Scientist: The target is a hemerythrin-like domain-containing protein from Acinetobacter.

Target sequence: MQQLQFQLGLAQLDFQTEQQNIHFDHGLVALVQKCVRHQRFDALAIEYLIYEIEEILERLQLDYQTQRNAQSNDEMLHILAQTFFEHATLIERQSLEHGFNEMIEHTEYYQNLFGEQAIIQLSYFVFIREMMHHLNIQHIQVLAQNTSSP

Starting minibinder: MYFEFFFKQFKNFSPEDREIMMEMMELIYELRKQGNREAKELALFVLFLMIDLEDEIEEEQQQ

This is the structural model for those sequences.
């Protein structure tokens, strides 16, 4: 069971395993600008996001067979936990998949709920769900946010 | 669930245009099942054709 820590930011993506740290100088904003046409978070946008996210995940050079547990202190992960997972600090694989399906079936509701941040927040959800499948993640630990960092 | 979500996106299209889009989406899923790089790239090509077709249909509806 491998451990994976991640931070999916607006301008950068970071991934850490026991063996390496991997950094990308682009983040969710670049993905959204490329994949979400006309500011519409729709089925085609999601398919395009999935393709681009898979390309990013392939660059990590992590195999599909290894089971992993992941963790992050991302604010957007805390928002997902609050919205879809009853404030859970541990999100199981089946719960994540169920929450994603709920979002897909009621996308207009969640876009209104998140307002101006909807496209970024929902694209974050697509990333997390795609990462779960591509990297064989069994659960995601929601870490406490660092409040003392400069 | 993708079927219903995808169908909602083209709710205002003609039945013929919706059927074309649904067939293209099924093709994407069939290609992804093959699990190889060539099939993945072809699926992306189909996705771009769907995007271009959606833009064309929506432009025609605005006239």
């Amino acid at each position: 069971m491998q451990q994976l820590q991640f931070q999916l930011g607006l301008a950068q993506l970071d991934f850490q395993t026991e063996q390496q740290n991997i950094h990308f100088d682009h983040g969710l904003v670049a993905l959204v600008q490329k994949c979400v046409r006309h500011q519409r978070f729709d089925a085609l946008a999601i398919e395009y996001l999935i393709y681009e996210i898979e390309e990013i995940l392939e660059r990590l050079q992590l195999d599909y067979q290894t089971q992993r547990n992941a963790q992050s202190n991302d604010e957007m992960l805390h928002i997902l936990a609050q919205t879809f997972f009853e404030h859970a600090t541990l999100i199981e694989r089946q719960s994540l998949e169920h929450g994603f399906n709920e979002m897909i079936e009621h996308t207009e509701y969640y876009q209104n709920l998140f307002g101006e941040q909807a496209i970024i927040q929902l694209s974050y959800f697509v990333f997390i769900r795609e990462m779960m499948h591509h990297l064989n993640i069994q659960h995601i630990q929601v870490l406490a946010q660092n409040t003392s960092s400069p | 669930m993708y079927f219903e979500f995808f169908f909602k996106q083209f709710k205002n299209f003609s039945p013929e245009d919706r059927e074309i889009m649904m067939e293209m989406m099924e093709l994407i899923y069939e290609l992804r099942k093959q699990g190889n790089r060539e099939a993945k790239e072809l699926a992306l090509f189909v996705l771009f054709l769907m995007i271009d077709l959606e833009d064309e249909i929506e432009e025609e509806q605005q006239q």

Colleague: All structures and binding changes here are computed, not measured.

Scientist: Does M1E+L47K in the binder tend to improve or spoil binding?

Colleague: It is predicted to spoil it badly. Binder M1 only grazes the target, but L47, on helix 3, rests against target E47 and Y48. Losing that hydrophobic contact may be the problem, though the mutant has no reliable pose to inspect.

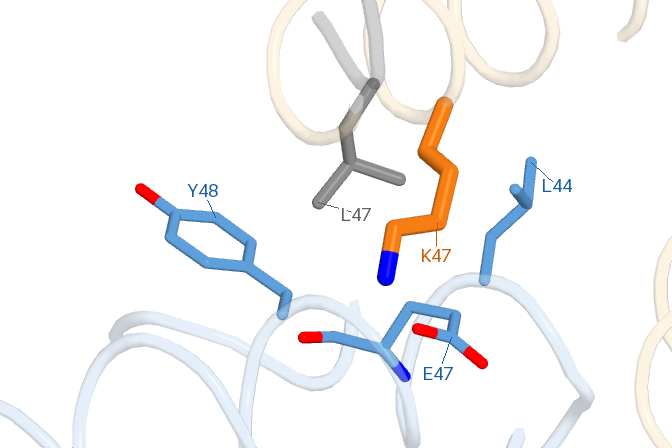
L47K overlaid on the baseline pose near target L44, E47 and Y48, with the old side chain gray, the new orange and target residues blue. The close-ups each come from a single predicted structure, whose polar contacts are dashed; some don't hold up in repeat predictions, and the text doesn't count them.

Scientist: Is K40G+L44Q worth synthesizing for tighter binding?

Colleague: No, predicted binding is far worse. Both original residues lie against target Y51, and binder K40 forms salt bridges with target E54, E55 and E58. The swaps remove charge and hydrophobic surface together, perhaps explaining why no convincing pose emerges.

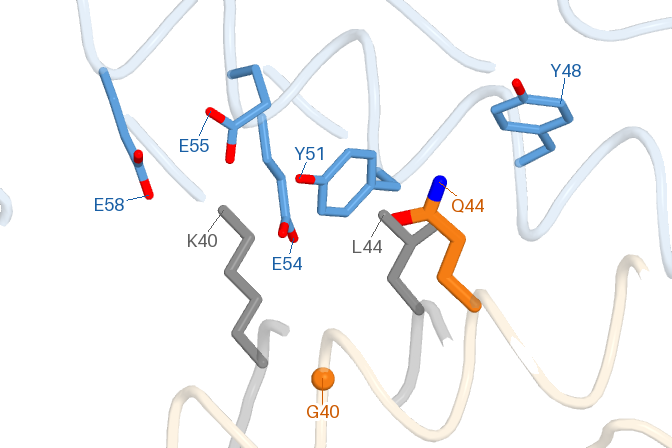
K40G+L44Q overlaid on the baseline pose near target Y48, Y51, E54, E55 and E58.

Scientist: Would Y2N+R32K compromise the binder's hold?

Colleague: Unlikely; the modelled hold tightens, making this the baseline. Binder loop residue 2 leaves target E47 and just brushes I104 and E105, while K32 on helix 2 preserves the salt bridge to target E47. These contacts don't readily explain the gain.

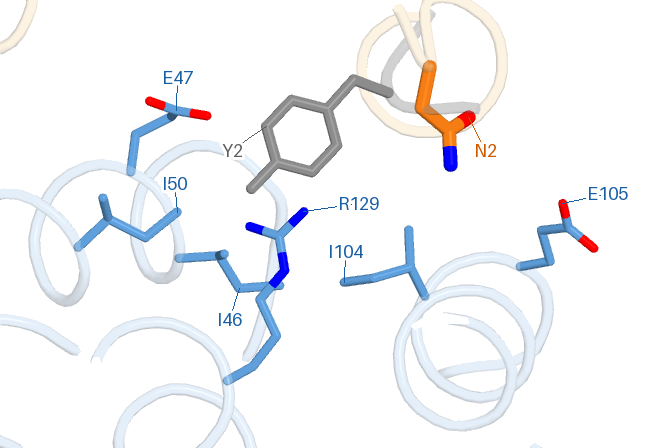
Y2N near target E47, I104 and E105.

Scientist: Does K40Q+L47Q help or hurt?

Colleague: It hurts predicted binding severely, leaving no dependable pose. Glutamine cannot replace binder K40's salt bridges to target E54 and E55, and is presumably a poor substitute for leucine against target L44, E47 and Y48.

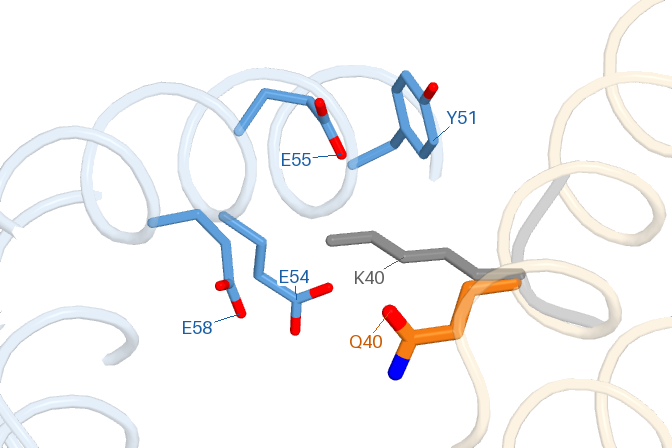
K40Q overlaid on the baseline pose near target Y51, E54, E55 and E58.

Scientist: Is L44I+L47G worth making?

Colleague: No, it is expected to bind far worse, and its placement is uncertain. Isoleucine changes the shape facing target Y51, while glycine removes the side chain covering target L44, E47 and Y48. Either could contribute.

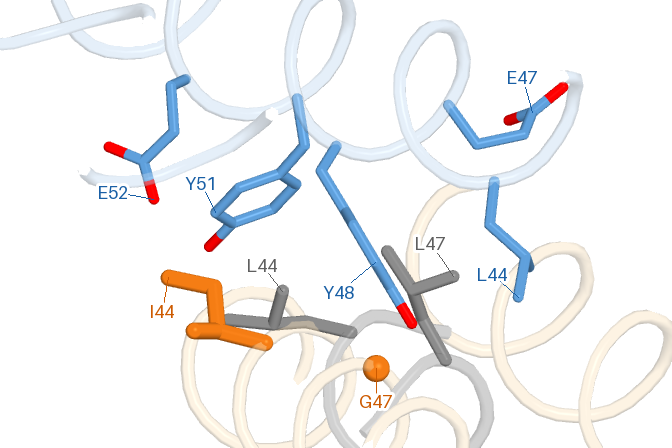
L44I+L47G near target L44, E47, Y48 and Y51.

Scientist: Would I51Y+E58D loosen the hold?

Colleague: Unlikely; the predicted hold stays about the same, so the baseline stands. Binder Y51 keeps the contact with target R37, and touches target L44 and hydrogen-bonds to its backbone. However, the shorter D58 loses the salt bridge to target R40, and binder E54 loses its bridge to target R37. Gains and losses may cancel.

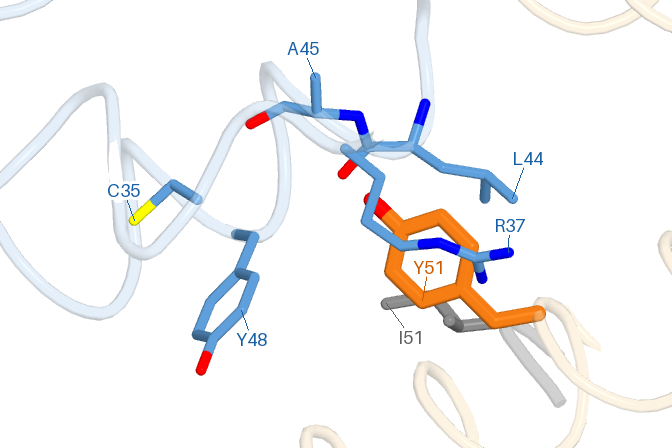
I51Y near target R37, L44 and Y48.

Scientist: Does F5I+I51S improve or spoil binding?

Colleague: It improves predicted binding and becomes the baseline. On helix 1, I5 keeps target A43 and I104 but gives up D42, I46 and T107. Binder S51 still touches target R37 and adds hydrogen bonds to it and Y48, while binder L47 gains a backbone hydrogen bond to that tyrosine. A small hydroxyl group plausibly suits these polar neighbours, but neither swap is tested alone.

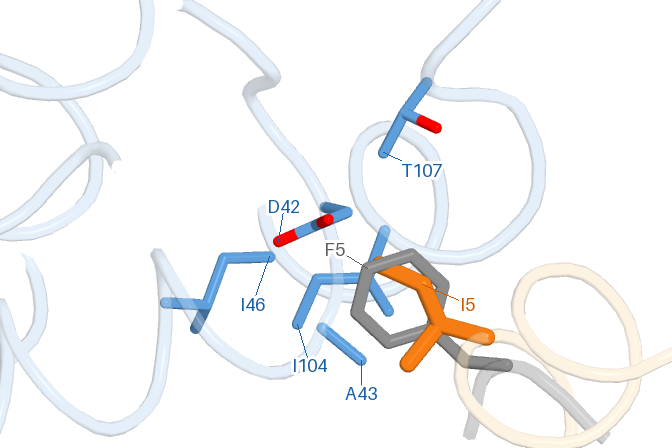
F5I near target D42, A43, I46, I104 and T107.

Scientist: Is L47G alone worth synthesizing?

Colleague: No, computed binding is far worse. Leucine lies against target E47 and Y48, whereas glycine makes no lasting contact. The binder shifts, with I5 losing target A43 and I104, and K8 losing its hydrogen bond to the target E105 backbone. This suggests L47 helps seat the whole binder, though glycine may also weaken the helix.

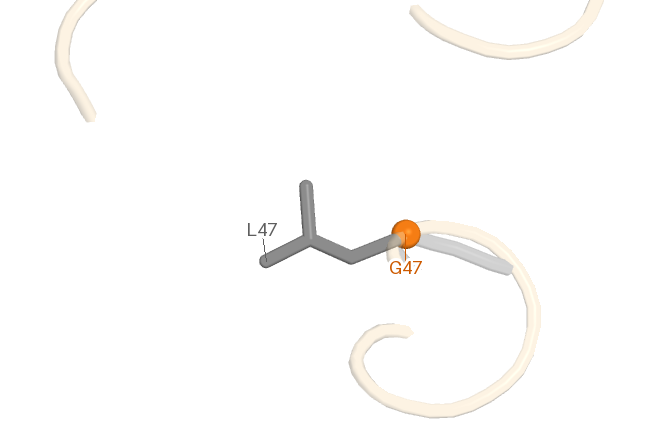
L47G with the old binder overlaid on the new pose and no target residue near enough to draw.

Scientist: Would E41D+L44E compromise the hold?

Colleague: Yes, severely in the prediction, with no trustworthy pose. Binder E41 hardly reaches target Y51, but binder L44 sits against both Y48 and Y51. A carboxylate probably fits poorly on those rings, close to the target's glutamates.

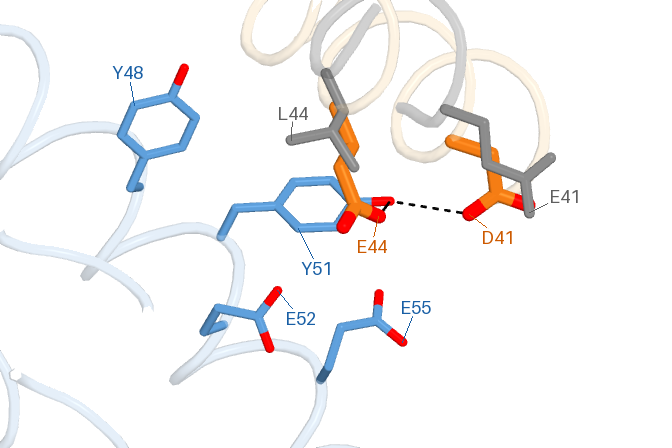
E41D+L44E near target Y48, Y51, E52 and E55.

Scientist: Does F6N+Q9L tend to help or harm binding?

Colleague: The prediction is great harm. Binder Q9 hydrogen-bonds to target D42 and the backbone of A43 and L44; leucine stays in contact but cannot make those bonds. Binder F6 lies against target A43 and E47, while N6 merely skims A43. Neighbouring binder residues 2, 5 and 8 lose contacts too, suggesting helix 1 is less well anchored.

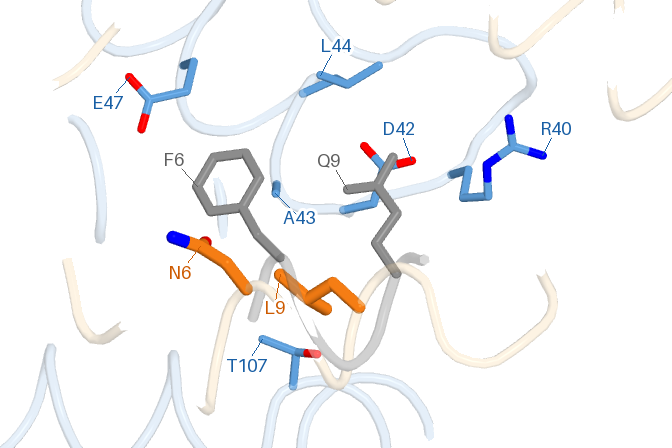
F6N+Q9L near target D42, A43, L44 and E47.

Scientist: Is F6L worth making for tighter binding?

Colleague: Yes, predicted binding improves, and it becomes the baseline. Leucine keeps target A43 and lets go of E47. Binder I5 now reaches target D42, and binder L47 reaches target L44. A smaller side chain that remains hydrophobic may let its neighbours settle closer.

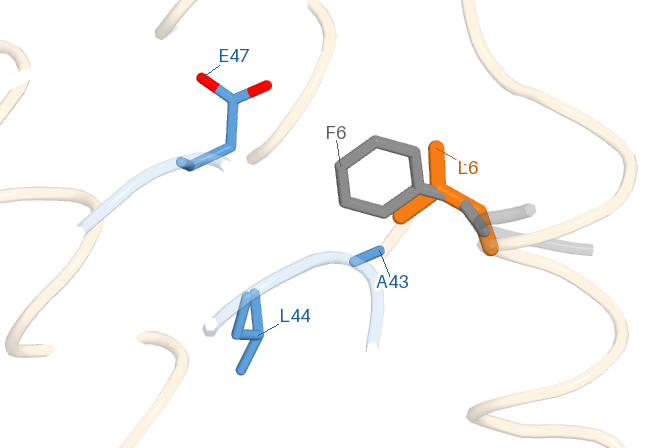
F6L near target A43, L44 and E47.

Scientist: Would I5L+F48Q weaken the hold?

Colleague: Unlikely; the modelled hold is about unchanged, and neither swap is kept. Binder residue 5 trades target D42 for T107. Q48 largely gives up phenylalanine's contact with target Y48, but binder S51 now leans on that ring and F10 meets target L44, possibly compensating.

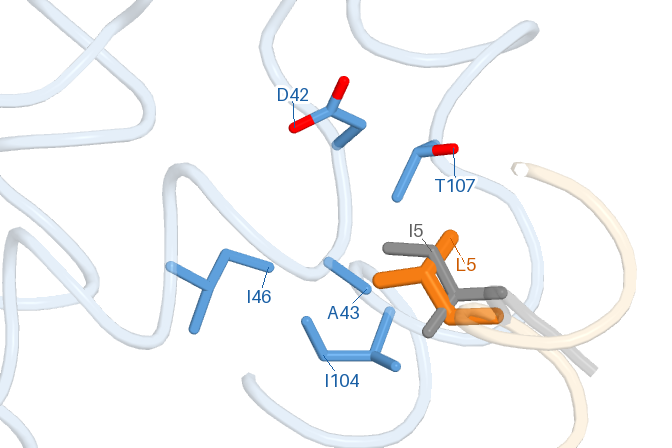
I5L near target D42, A43, I104 and T107.

Scientist: Does M25F+L44H improve or spoil binding?

Colleague: Neither, by the prediction, so the baseline stays. Binder F25 touches target E47 as methionine does. H44 keeps target Y51 but loses Y48, while binder E41 gains a hydrogen bond to Y51 and comes near the like-charged target E55. Position 44 apparently has some latitude, perhaps because histidine's ring can lie against tyrosine.

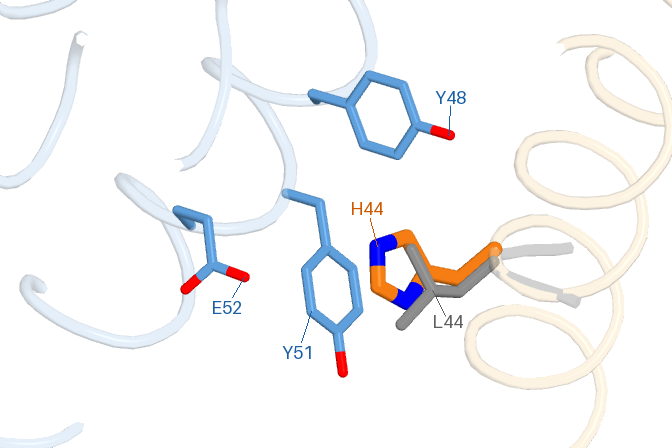
L44H near target Y48, Y51 and E52.

Scientist: Is E4R+I5L worth synthesizing?

Colleague: Probably not; predicted binding looks unchanged, and the baseline remains. Binder residue 4 scarcely reaches target E105 with either charge, and L5 again exchanges target D42 for T107. New contacts from binder M1 to target E47 and binder N2 to target E105 bring no evident net benefit.

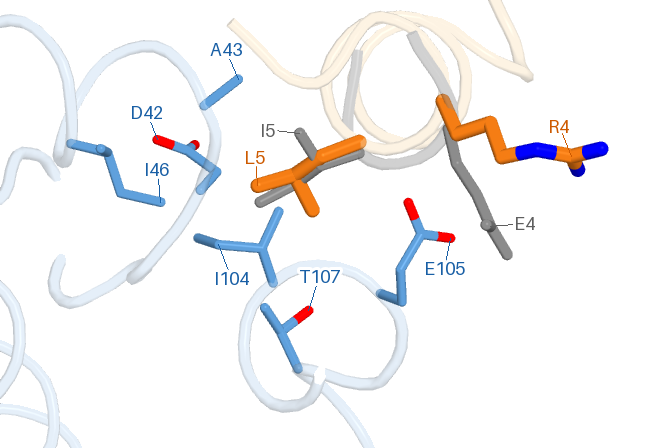
E4R+I5L near target D42, A43, I104, E105 and T107.

Scientist: Would S51D+D55S compromise the hold?

Colleague: Yes, the predicted hold weakens. Binder D51 replaces serine's hydrogen bond to target R37 with a salt bridge and hydrogen-bonds to H38 and Y48. But S55 loses aspartate's links to target R37 and H38, binder E54 loses its bridge to that arginine, and binder L47 loses its backbone bond to target Y48. Moving the charge seems to cost more than it gains.

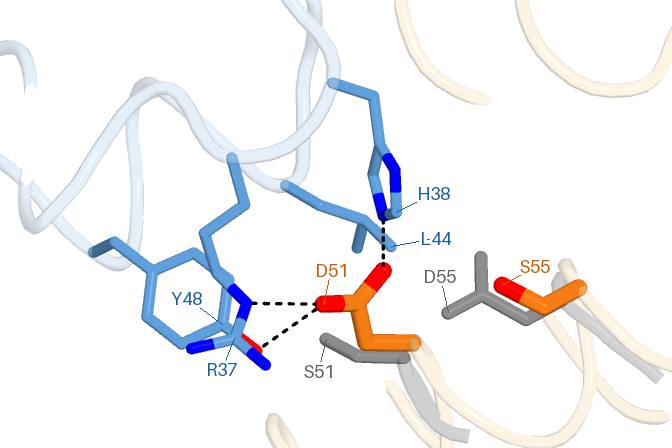
S51D+D55S near target R37, H38, L44 and Y48.

Scientist: Does L44K+M50F help or hurt?

Colleague: It hurts computed binding greatly, and no pose is credible. Binder L44 covers target Y48 and Y51, while binder M50 rests on target L44. Lysine may suit the tyrosines poorly, or the rigid phenylalanine may crowd its site.

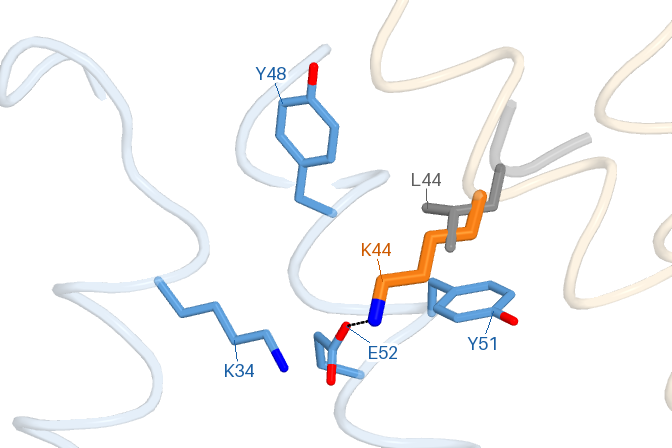
L44K near target K34, Y48, Y51 and E52.

Scientist: Which design comes out best?

Colleague: The one carrying Y2N+F5I+F6L+R32K+I51S. It has a confidently modelled interface and is predicted to bind far better than the start.

Final sequence: MNFEILFKQFKNFSPEDREIMMEMMELIYELKKQGNREAKELALFVLFLMSDLEDEIEEEQQQ

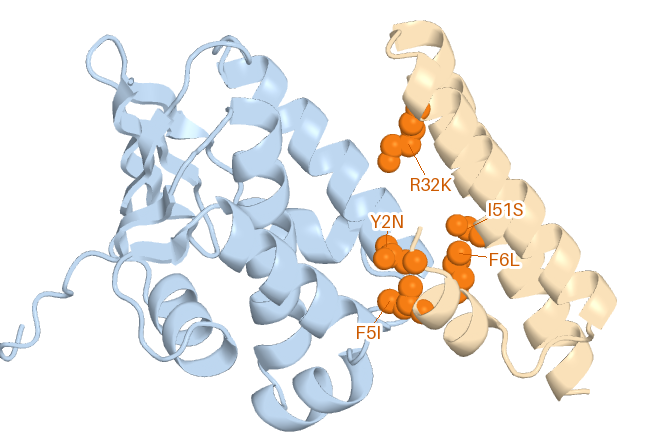
The final complex, with the target pale blue, the binder pale orange and side chains that differ from the start as orange spheres.

Scientist: What does this target want from a binder?

Colleague: The predictions favor a hydrophobic centre on helix 3, with binder L47 against target L44, E47 and Y48, and binder L44 against target Y48 and Y51. Complementary charges flank it. Binder R37 and K40 meet the acidic patch of target E54, E55 and E58, while binder E54, D55 and E58 meet target R37 and R40. Binder S51 adds hydrogen bonds nearby.

On helix 1, they favor medium-sized aliphatic side chains at 5 and 6 against target A43, with Q9 hydrogen-bonding to target D42 and the adjacent backbone. On helix 2, Y29 and a positive residue at 32 engage target E47.

They argue against stripping the side chain from binder position 47. From paired swaps, and so less certainly, they also disfavor polar residues at 47, glutamate or lysine at 44, losing K40's charge or Q9's hydrogen bonds, and moving the acid from 55 to 51.